# Tuning a nanobody against a bacterial DUF1330 protein

The target is a bacterial DUF1330 domain-containing protein.

Target sequence: MSAYVIADITVNDLERYEDYKKLAPPAIAAYGGKYVARGGKAEKLEGNWEPGRVIILEFESVEKAKQFIDSPEYREARALRHKTATSKIIVVEGL

Starting nanobody, numbered sequentially along the chain: DVQLQASGGGSVQAGGSLRLSCVASQNILGDNTMGWYRQVPGSQRERVALINLYATEYAGSVEGRFTISRDNAKNSIYLQMNNLKPEDSAVYYCRAGVDRYYWGQGTQVTVSS

Modelled complex:
């Protein structure tokens, strides 16, 4: 088990991004994804990283995470995220 | 469910100031975006100001005059409205975006010329 999608999102349009936040959960759940962190307060402990909205999702595998992000279920949400925010997203294999 | 209670409305002369308050029934100020909307009769509610942990956003018509703020300890947001104009007269609503949108009861702001 496990892969983690980690996103650092700079939100450019707060009002429309709220619509994205409602569209994303069903698509994530459709591929077995679960929120581990969802825009919680991020505090710098060390280094020069200045995060925006931080999301951590858990999937059962890297393959599932990749299927999710390119999925038909996520397509509408992904398009809205692209219109309203700038994102840096990686997937990390877990233990 | 989240309950929101808005207050602080009233009547002022143009150029005056008011401060609106919105108290949430639960601690919801984390990732949730809260804000103020306003409505005149016969129109749609319009965005005034939004706030969350990482950003604020203002309608162009109020930028520089209005300031949104939050107090996590009091589970509240505020709207400081300065240099008020007659066109700012409206019913002001607070809104929270959690699992869905929750609206407070409106508070009337009336600005006399």

All structures and binding effects here come from computation, and none has been measured.

## Trial 1: D31Q

D31Q swaps an acidic residue in the binder's CDR1 for a neutral amide. The starting design, our initial baseline, has no reliable pose, so Asp31 has no known partners.

The predicted effect is negative. The variant also fails to settle on the target, leaving no contacts to explain the difference.

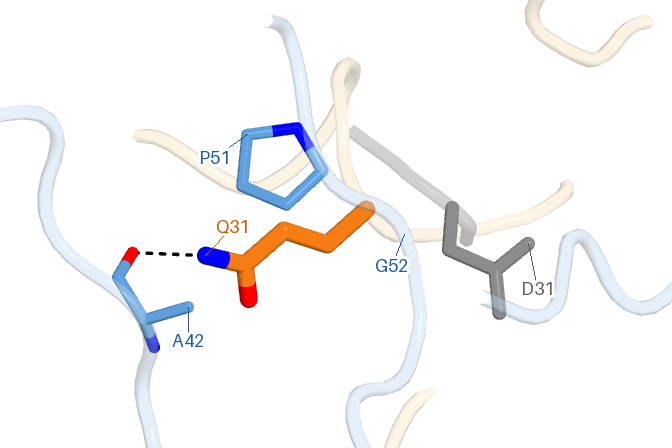
D31Q near target Ala42, Pro51 and Gly52, with the old binder laid onto the new pose, the old side chain gray, the new one orange and target residues blue. Here and below, any dashes link polar atoms that lie close in one sampled model; the text follows the consensus of the predictions, so the two can differ.

## Trial 2: L53N and T56K

L53N and T56K make CDR2 more polar and add a positive charge. Without a dependable pose, neither Leu53 nor Thr56 has assignable contacts.

Together they have a large positive predicted effect, and both enter the baseline. A defined pose appears, in which Asn53 hydrogen-bonds to the backbone of target Gly39 and rests against Gly40 and Lys41. Lys56 only grazes target Leu14. A small amide plausibly suits the exposed backbone of a glycine-rich loop, but the credit belongs to the pair.

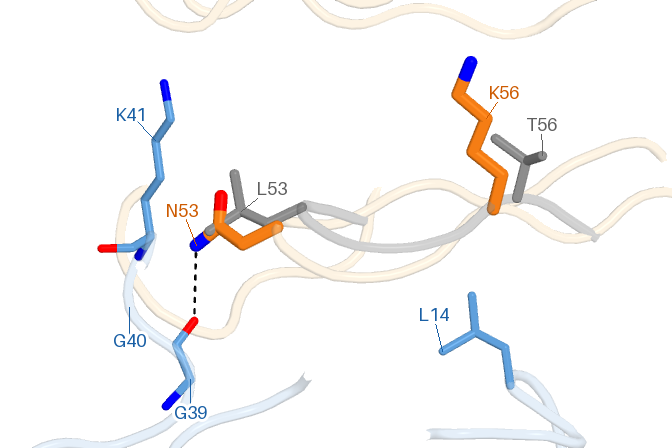
L53N and T56K with target Leu14, Gly39, Gly40 and Lys41.

## Trial 3: N53L and K56R

N53L restores leucine where Asn53 bonds to the target's Gly39 backbone, while K56R changes the basic residue skimming target Leu14.

The predicted effect of this pair is negative. Leu53 still lies against target Gly40 and Lys41 but lacks the hydrogen bond, a likely cost, and Arg56 stays marginal. A pose survives, however, so Asn53 is not essential for docking, and a basic residue at 56 may help.

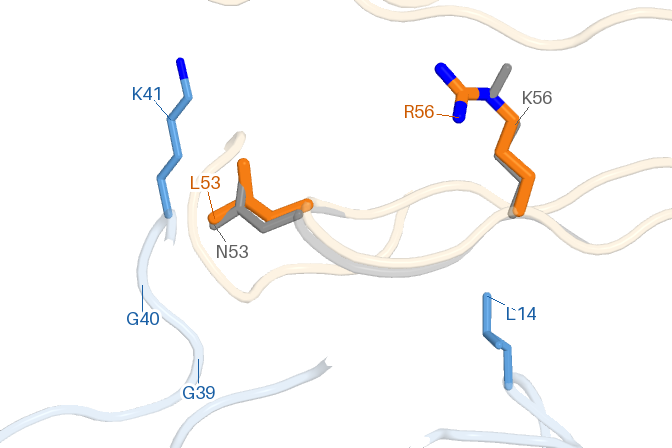
N53L and K56R beside target Leu14, Gly39, Gly40 and Lys41.

## Trial 4: Y54Q

Y54Q removes an aromatic ring from CDR2. In the baseline, Tyr54 packs against target Val11, Gly52 and Arg53 and hydrogen-bonds to Lys21.

This substitution alone has a strongly negative predicted effect, and the model can no longer place the binder reliably. Glutamine can form hydrogen bonds but has no broad, rigid face, which suggests that the ring anchors this interface.

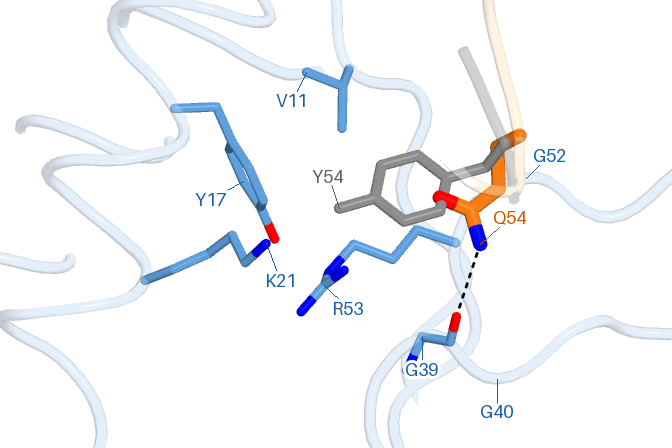
Y54Q among target Val11, Tyr17, Lys21, Gly39, Gly40, Gly52 and Arg53.

## Trial 5: G30R

G30R adds a long, basic side chain to CDR1, where Gly30 brushes target Arg38 and Gly39.

The predicted effect comes out negative. Arg30 makes only glancing contact with target Gly39. Elsewhere, binder Ala55 settles against target Leu14, while binder Glu57 loses its hydrogen bond to the target's Glu15 backbone. A positive charge may be unwelcome near target Arg38, or the loop may need glycine's flexibility.

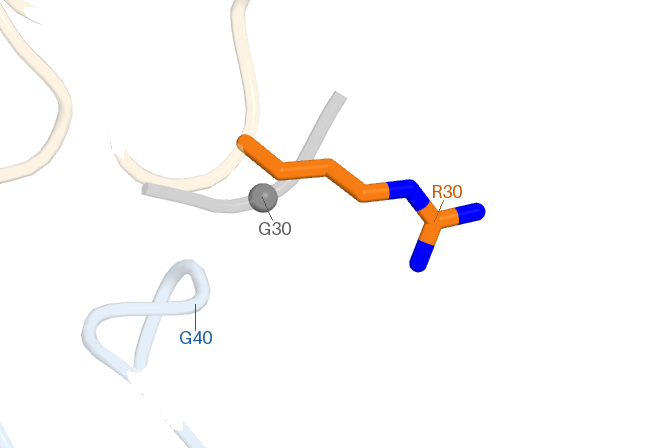
G30R next to target Gly40.

## Trial 6: D31Q and Y54T

D31Q is now paired with Y54T. In the baseline, binder Asp31 forms salt bridges with target Lys21, Arg38 and Arg53, bonds to Lys21 through its own backbone, and packs by Gly39. Binder Tyr54 lies against target Val11, Gly52 and Arg53 and also bonds to Lys21.

The pair's predicted effect is large and negative, with no trustworthy pose remaining. Losing the ring was enough to undo the pose in trial 4, so the added cost of neutralizing Asp31 is unclear.

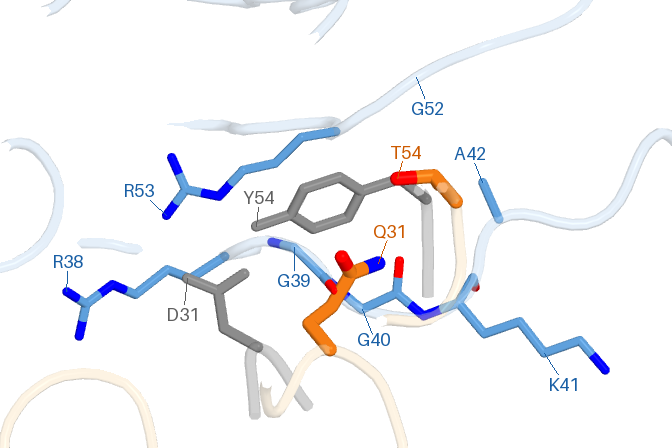
D31Q and Y54T, with the variant laid onto the earlier design's pose, near target Arg38 through Ala42, Gly52 and Arg53.

## Trial 7: L50I and A55L

L50I and A55L reshape the hydrophobic side of CDR2. Leu50 packs on target Leu14 and Glu15, while Ala55 just reaches Leu14.

Here the predicted effect is negative. Both new residues pack on target Leu14, but Ile50 misses Glu15. Binder Glu57 loses its hydrogen bonds to the backbone of target Leu14 and Glu15, although it also escapes the like charge of Asp13. The altered bulk may nudge the loop out of position.

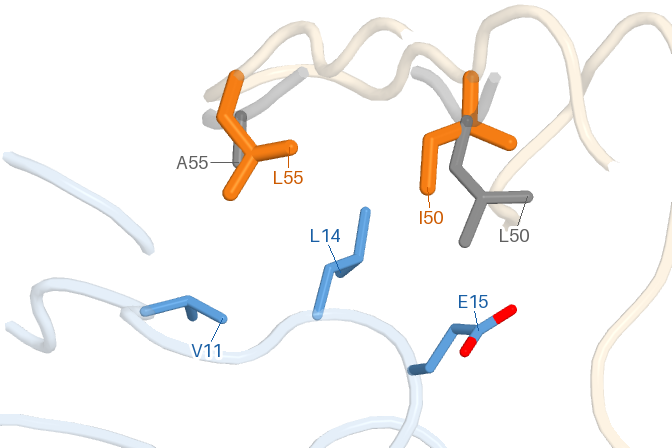
L50I and A55L with target Val11, Leu14 and Glu15.

## Trial 8: L29D

L29D puts an acid in place of a hydrophobic CDR1 residue that has no lasting contact with the target.

The predicted effect is positive, and Asp29 joins the baseline. It makes no lasting contact either, and binder Glu57 loses its bond to the target's Glu15 backbone, so contacts do not explain the gain. Longer-range attraction to the target's basic patch is one possibility.

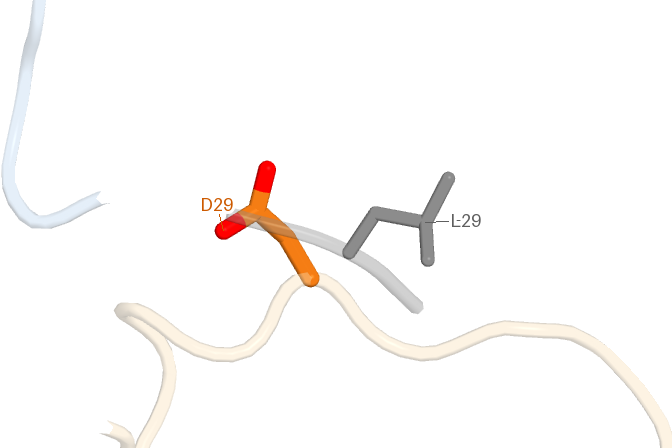
L29D, with no target residue close enough to be drawn.

## Trial 9: G97F

G97F places an aromatic ring in CDR3, where Gly97 makes no persistent target contact.

A large positive predicted effect follows, and the baseline takes on Phe97. The ring packs against Glu15 and Glu18 on the target's helix. Binder Thr33 gains packing and a backbone hydrogen bond with target Glu18, and binder Tyr37 gains a bond to target Glu15. Glutamates have nonpolar stems, and covering them probably fills a gap and steadies the neighboring polar contacts.

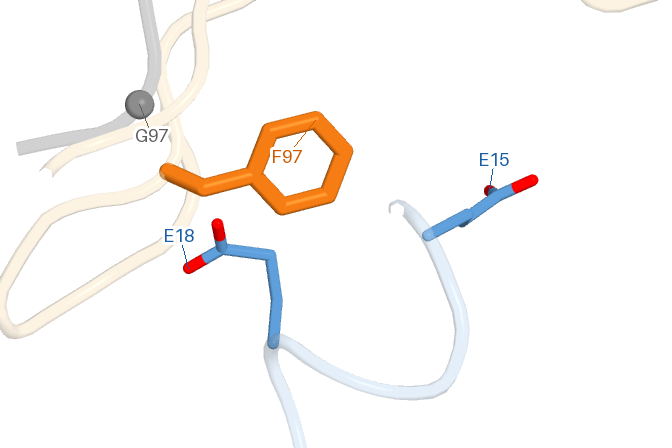
G97F against target Glu15 and Glu18.

## Trial 10: D31S and Y101K

D31S and Y101K alter CDR1 and CDR3 together. Asp31 now pairs with target Lys21 and Arg53 and packs on Arg38 and Gly39. Binder Tyr101 packs on target Glu18 and Lys22, bonding to the backbone of Glu18 and Asp19 and to the Asp19 side chain.

The predicted effect is strongly negative. Ser31 keeps a backbone bond to target Lys21 but has no salt bridges, and Lys101 finds no stable partner despite the nearby acids. Bonds from binder Thr33 to target Glu18 and binder Tyr54 to target Lys21 also disappear. Either substitution could account for much of the loss.

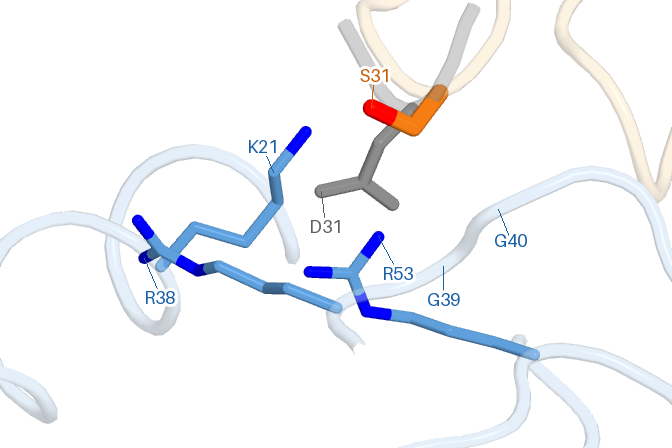
D31S with target Lys21, Arg38, Gly39, Gly40 and Arg53.

## Trial 11: A55F

A55F greatly enlarges a CDR2 residue that already packs on target Leu14.

For this substitution, the predicted effect is negative. Phe55 also packs on Leu14, and binder Thr33 and Tyr54 gain contacts. However, binder Arg47 loses its salt bridge to target Asp13, binder Leu50 leaves target Glu15, and Thr33 loses its backbone bond to target Glu18. As in trial 7, extra bulk here seems to shift a close fit.

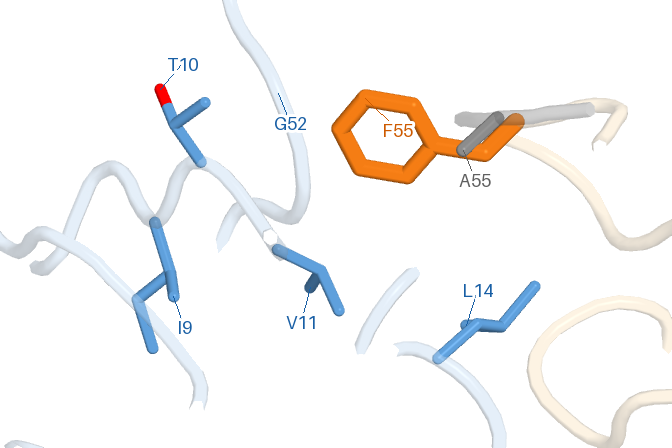
A55F near target Ile9, Thr10, Val11, Leu14 and Gly52.

## Trial 12: R95S

R95S shortens and neutralizes the CDR3 residue that forms a salt bridge with target Glu15.

The change has a negative predicted effect. Ser95 no longer holds onto the target, binder Tyr37 stops packing on target Glu15, and binder Thr33 loses its packing and backbone bond with target Glu18. Arginine's reach and charge probably help seat this whole acidic stretch of helix.

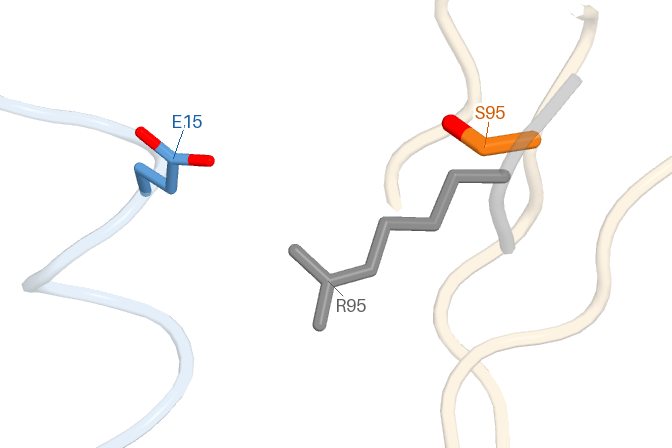
R95S opposite target Glu15.

## Trial 13: D31Y and N32D

D31Y and N32D move CDR1's negative charge along by one position. Asp31 bridges to target Lys21 and Arg53, while Asn32 lightly touches target Glu18 and Lys21.

Their combined predicted effect is large and negative. Tyr31 keeps the backbone bond to target Lys21 and packs on Gly39, but the salt bridges vanish and Asp32 makes no lasting contact. Binder Thr33 and Tyr54 lose hydrogen bonds too. The charge apparently needs to sit at 31, though both substitutions may contribute.

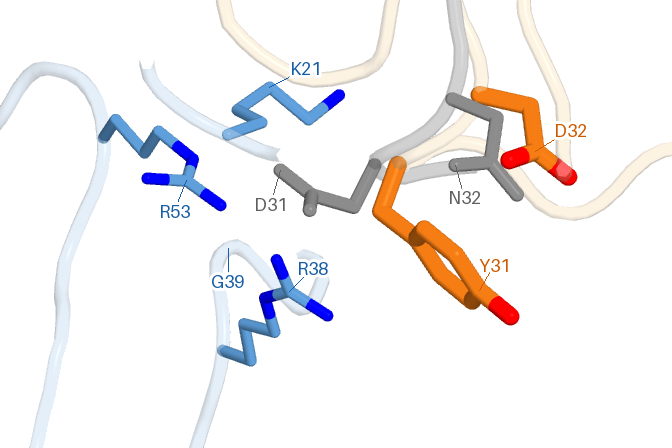
D31Y and N32D with target Lys21, Arg38, Gly39 and Arg53.

## Trial 14: N32D and F97Y

N32D now accompanies F97Y, which adds a hydroxyl to the CDR3 ring lying on target Glu15 and Glu18. Binder Asn32 sits at the edge of target Glu18 and Lys21.

Negative is the predicted effect for this pair. Tyr97 packs on target Glu18 and Lys22, leaving Glu15, and Asp32 only skims Lys21. Binder Thr33 and Tyr101 lose bonds to target Glu18, and binder Arg47 loses target Asp13. The shifted ring or an acid near Glu18 could be responsible. The milder loss than in trial 13 hints that replacing Asp31 mattered there.

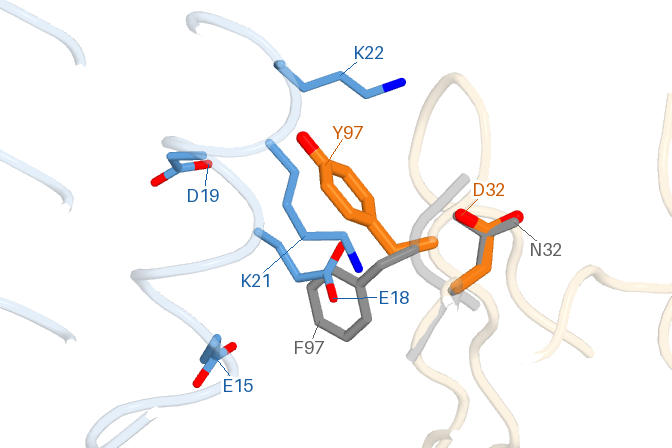
F97Y and N32D beside target Glu15, Glu18, Asp19, Lys21 and Lys22.

## Trial 15: N52T and E57R

N52T and E57R both change CDR2. Asn52 grazes target Leu14 and Lys21. Glu57 packs on target Leu14 and bonds to its backbone, but sits near the similarly charged Asp13.

The predicted effect proves negative. Both new residues pack on target Leu14, and Arg57 bonds to the Val11 backbone without pairing with Asp13. Binder Arg47 loses that aspartate, while binder Asp31 and Tyr101 also give up contacts. These rearrangements may outweigh the relief from charge repulsion, though neither substitution is isolated.

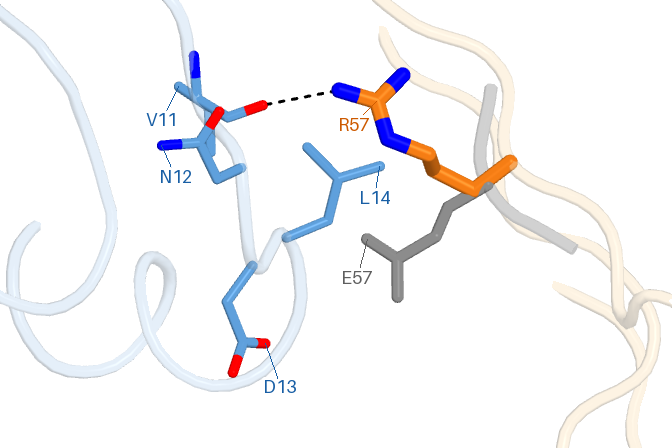
E57R near target Val11, Asn12, Asp13 and Leu14.

## Trial 16: E57D

E57D keeps the charge but shortens the binder side chain that lies on target Leu14 and close to Asp13.

The predicted effect is about neutral, and the baseline stays. Asp57 hardly reaches Leu14 and drops the backbone bond, and binder Arg47 loses its bridge to target Asp13. Moving the acid away from Asp13 may offset those losses, or they may simply matter little.

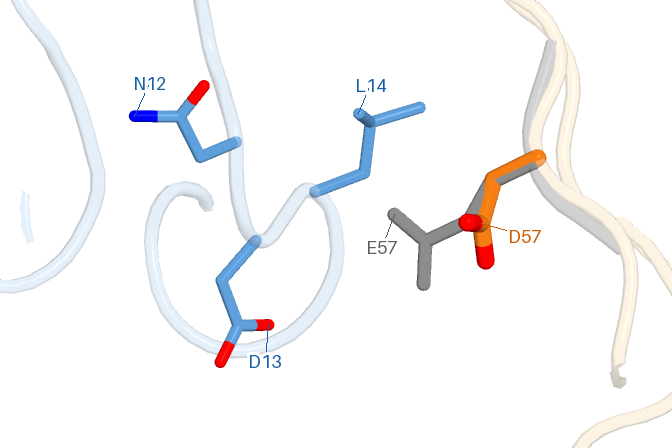
E57D alongside target Asn12, Asp13 and Leu14.

## Trial 17: D31E and F97I

D31E lengthens the binder acid paired with target Lys21 and Arg53. F97I replaces the ring covering target Glu15 and Glu18 with a branched aliphatic group.

Taken together, the predicted effect is negative. Glu31 keeps its salt bridges and adds one to target Arg38, and binder Tyr54 and Glu57 gain hydrogen bonds. But Ile97 reaches only target Glu18, and binder Thr33 and Tyr37 lose their packing on the helix. Reduced coverage at 97 looks the likelier cause, though the pair leaves that unproven.

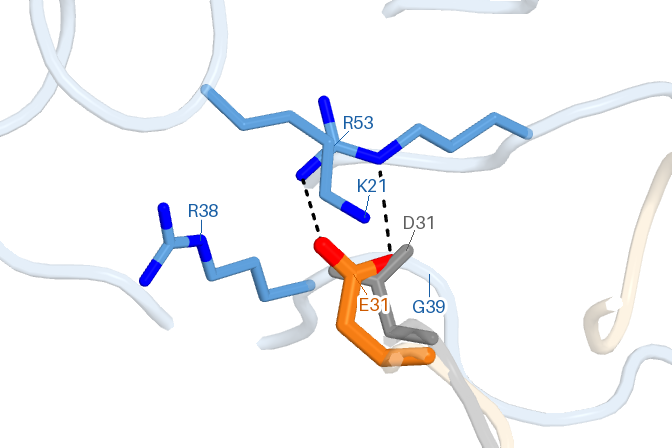
D31E with target Lys21, Arg38, Gly39 and Arg53.

## What this target wants from a binder

The best design is the baseline from trial 9, carrying L29D, L53N, T56K and G97F. Its predicted effect relative to the start is large and positive, and its interface is modeled with confidence.

Final sequence: DVQLQASGGGSVQAGGSLRLSCVASQNIDGDNTMGWYRQVPGSQRERVALINNYAKEYAGSVEGRFTISRDNAKNSIYLQMNNLKPEDSAVYYCRAFVDRYYWGQGTQVTVSS

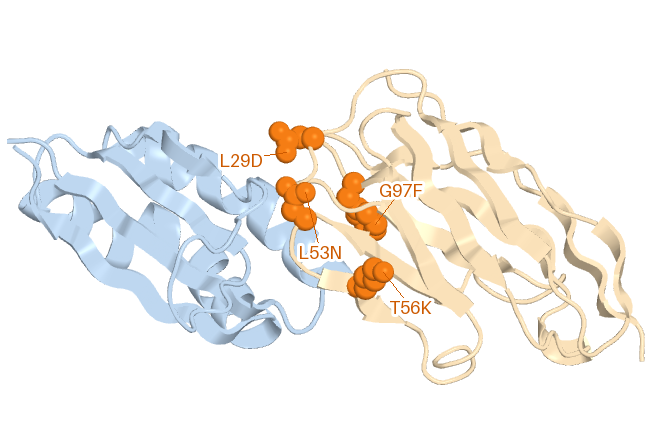
The whole final complex, with the target pale blue, the binder pale orange and side chains that differ from the start as orange spheres.

At the target's basic patch of Lys21, Arg38 and Arg53, the predictions favor an acid at binder position 31 and tyrosine at 54. The evidence for Tyr54 is more direct, since Asp31 was changed only alongside other residues once a pose existed. Next door, binder Asn53 suits the target's Gly39 backbone. It is best kept with Lys56, and Asp29 helps without a lasting contact.

Along the target's acidic helix, the predictions favor phenylalanine at binder position 97 to cover Glu15 and Glu18, and arginine at 95 to pair with Glu15. Binder Thr33, Tyr37, Arg47 and Tyr101 complete this side. Around target Leu14, they favor modest bulk, with binder Leu50 and Ala55, while position 57 accepts either acid.

The models argue against removing the ring at binder position 54, enlarging 55, putting arginine at 30, or stripping the charge from 31 or 95. Opposite charge alone is a poor guide, as neither Lys101 nor Arg57 pairs with the nearby target acids. A side chain also needs the reach and shape to meet its partner without displacing its neighbors.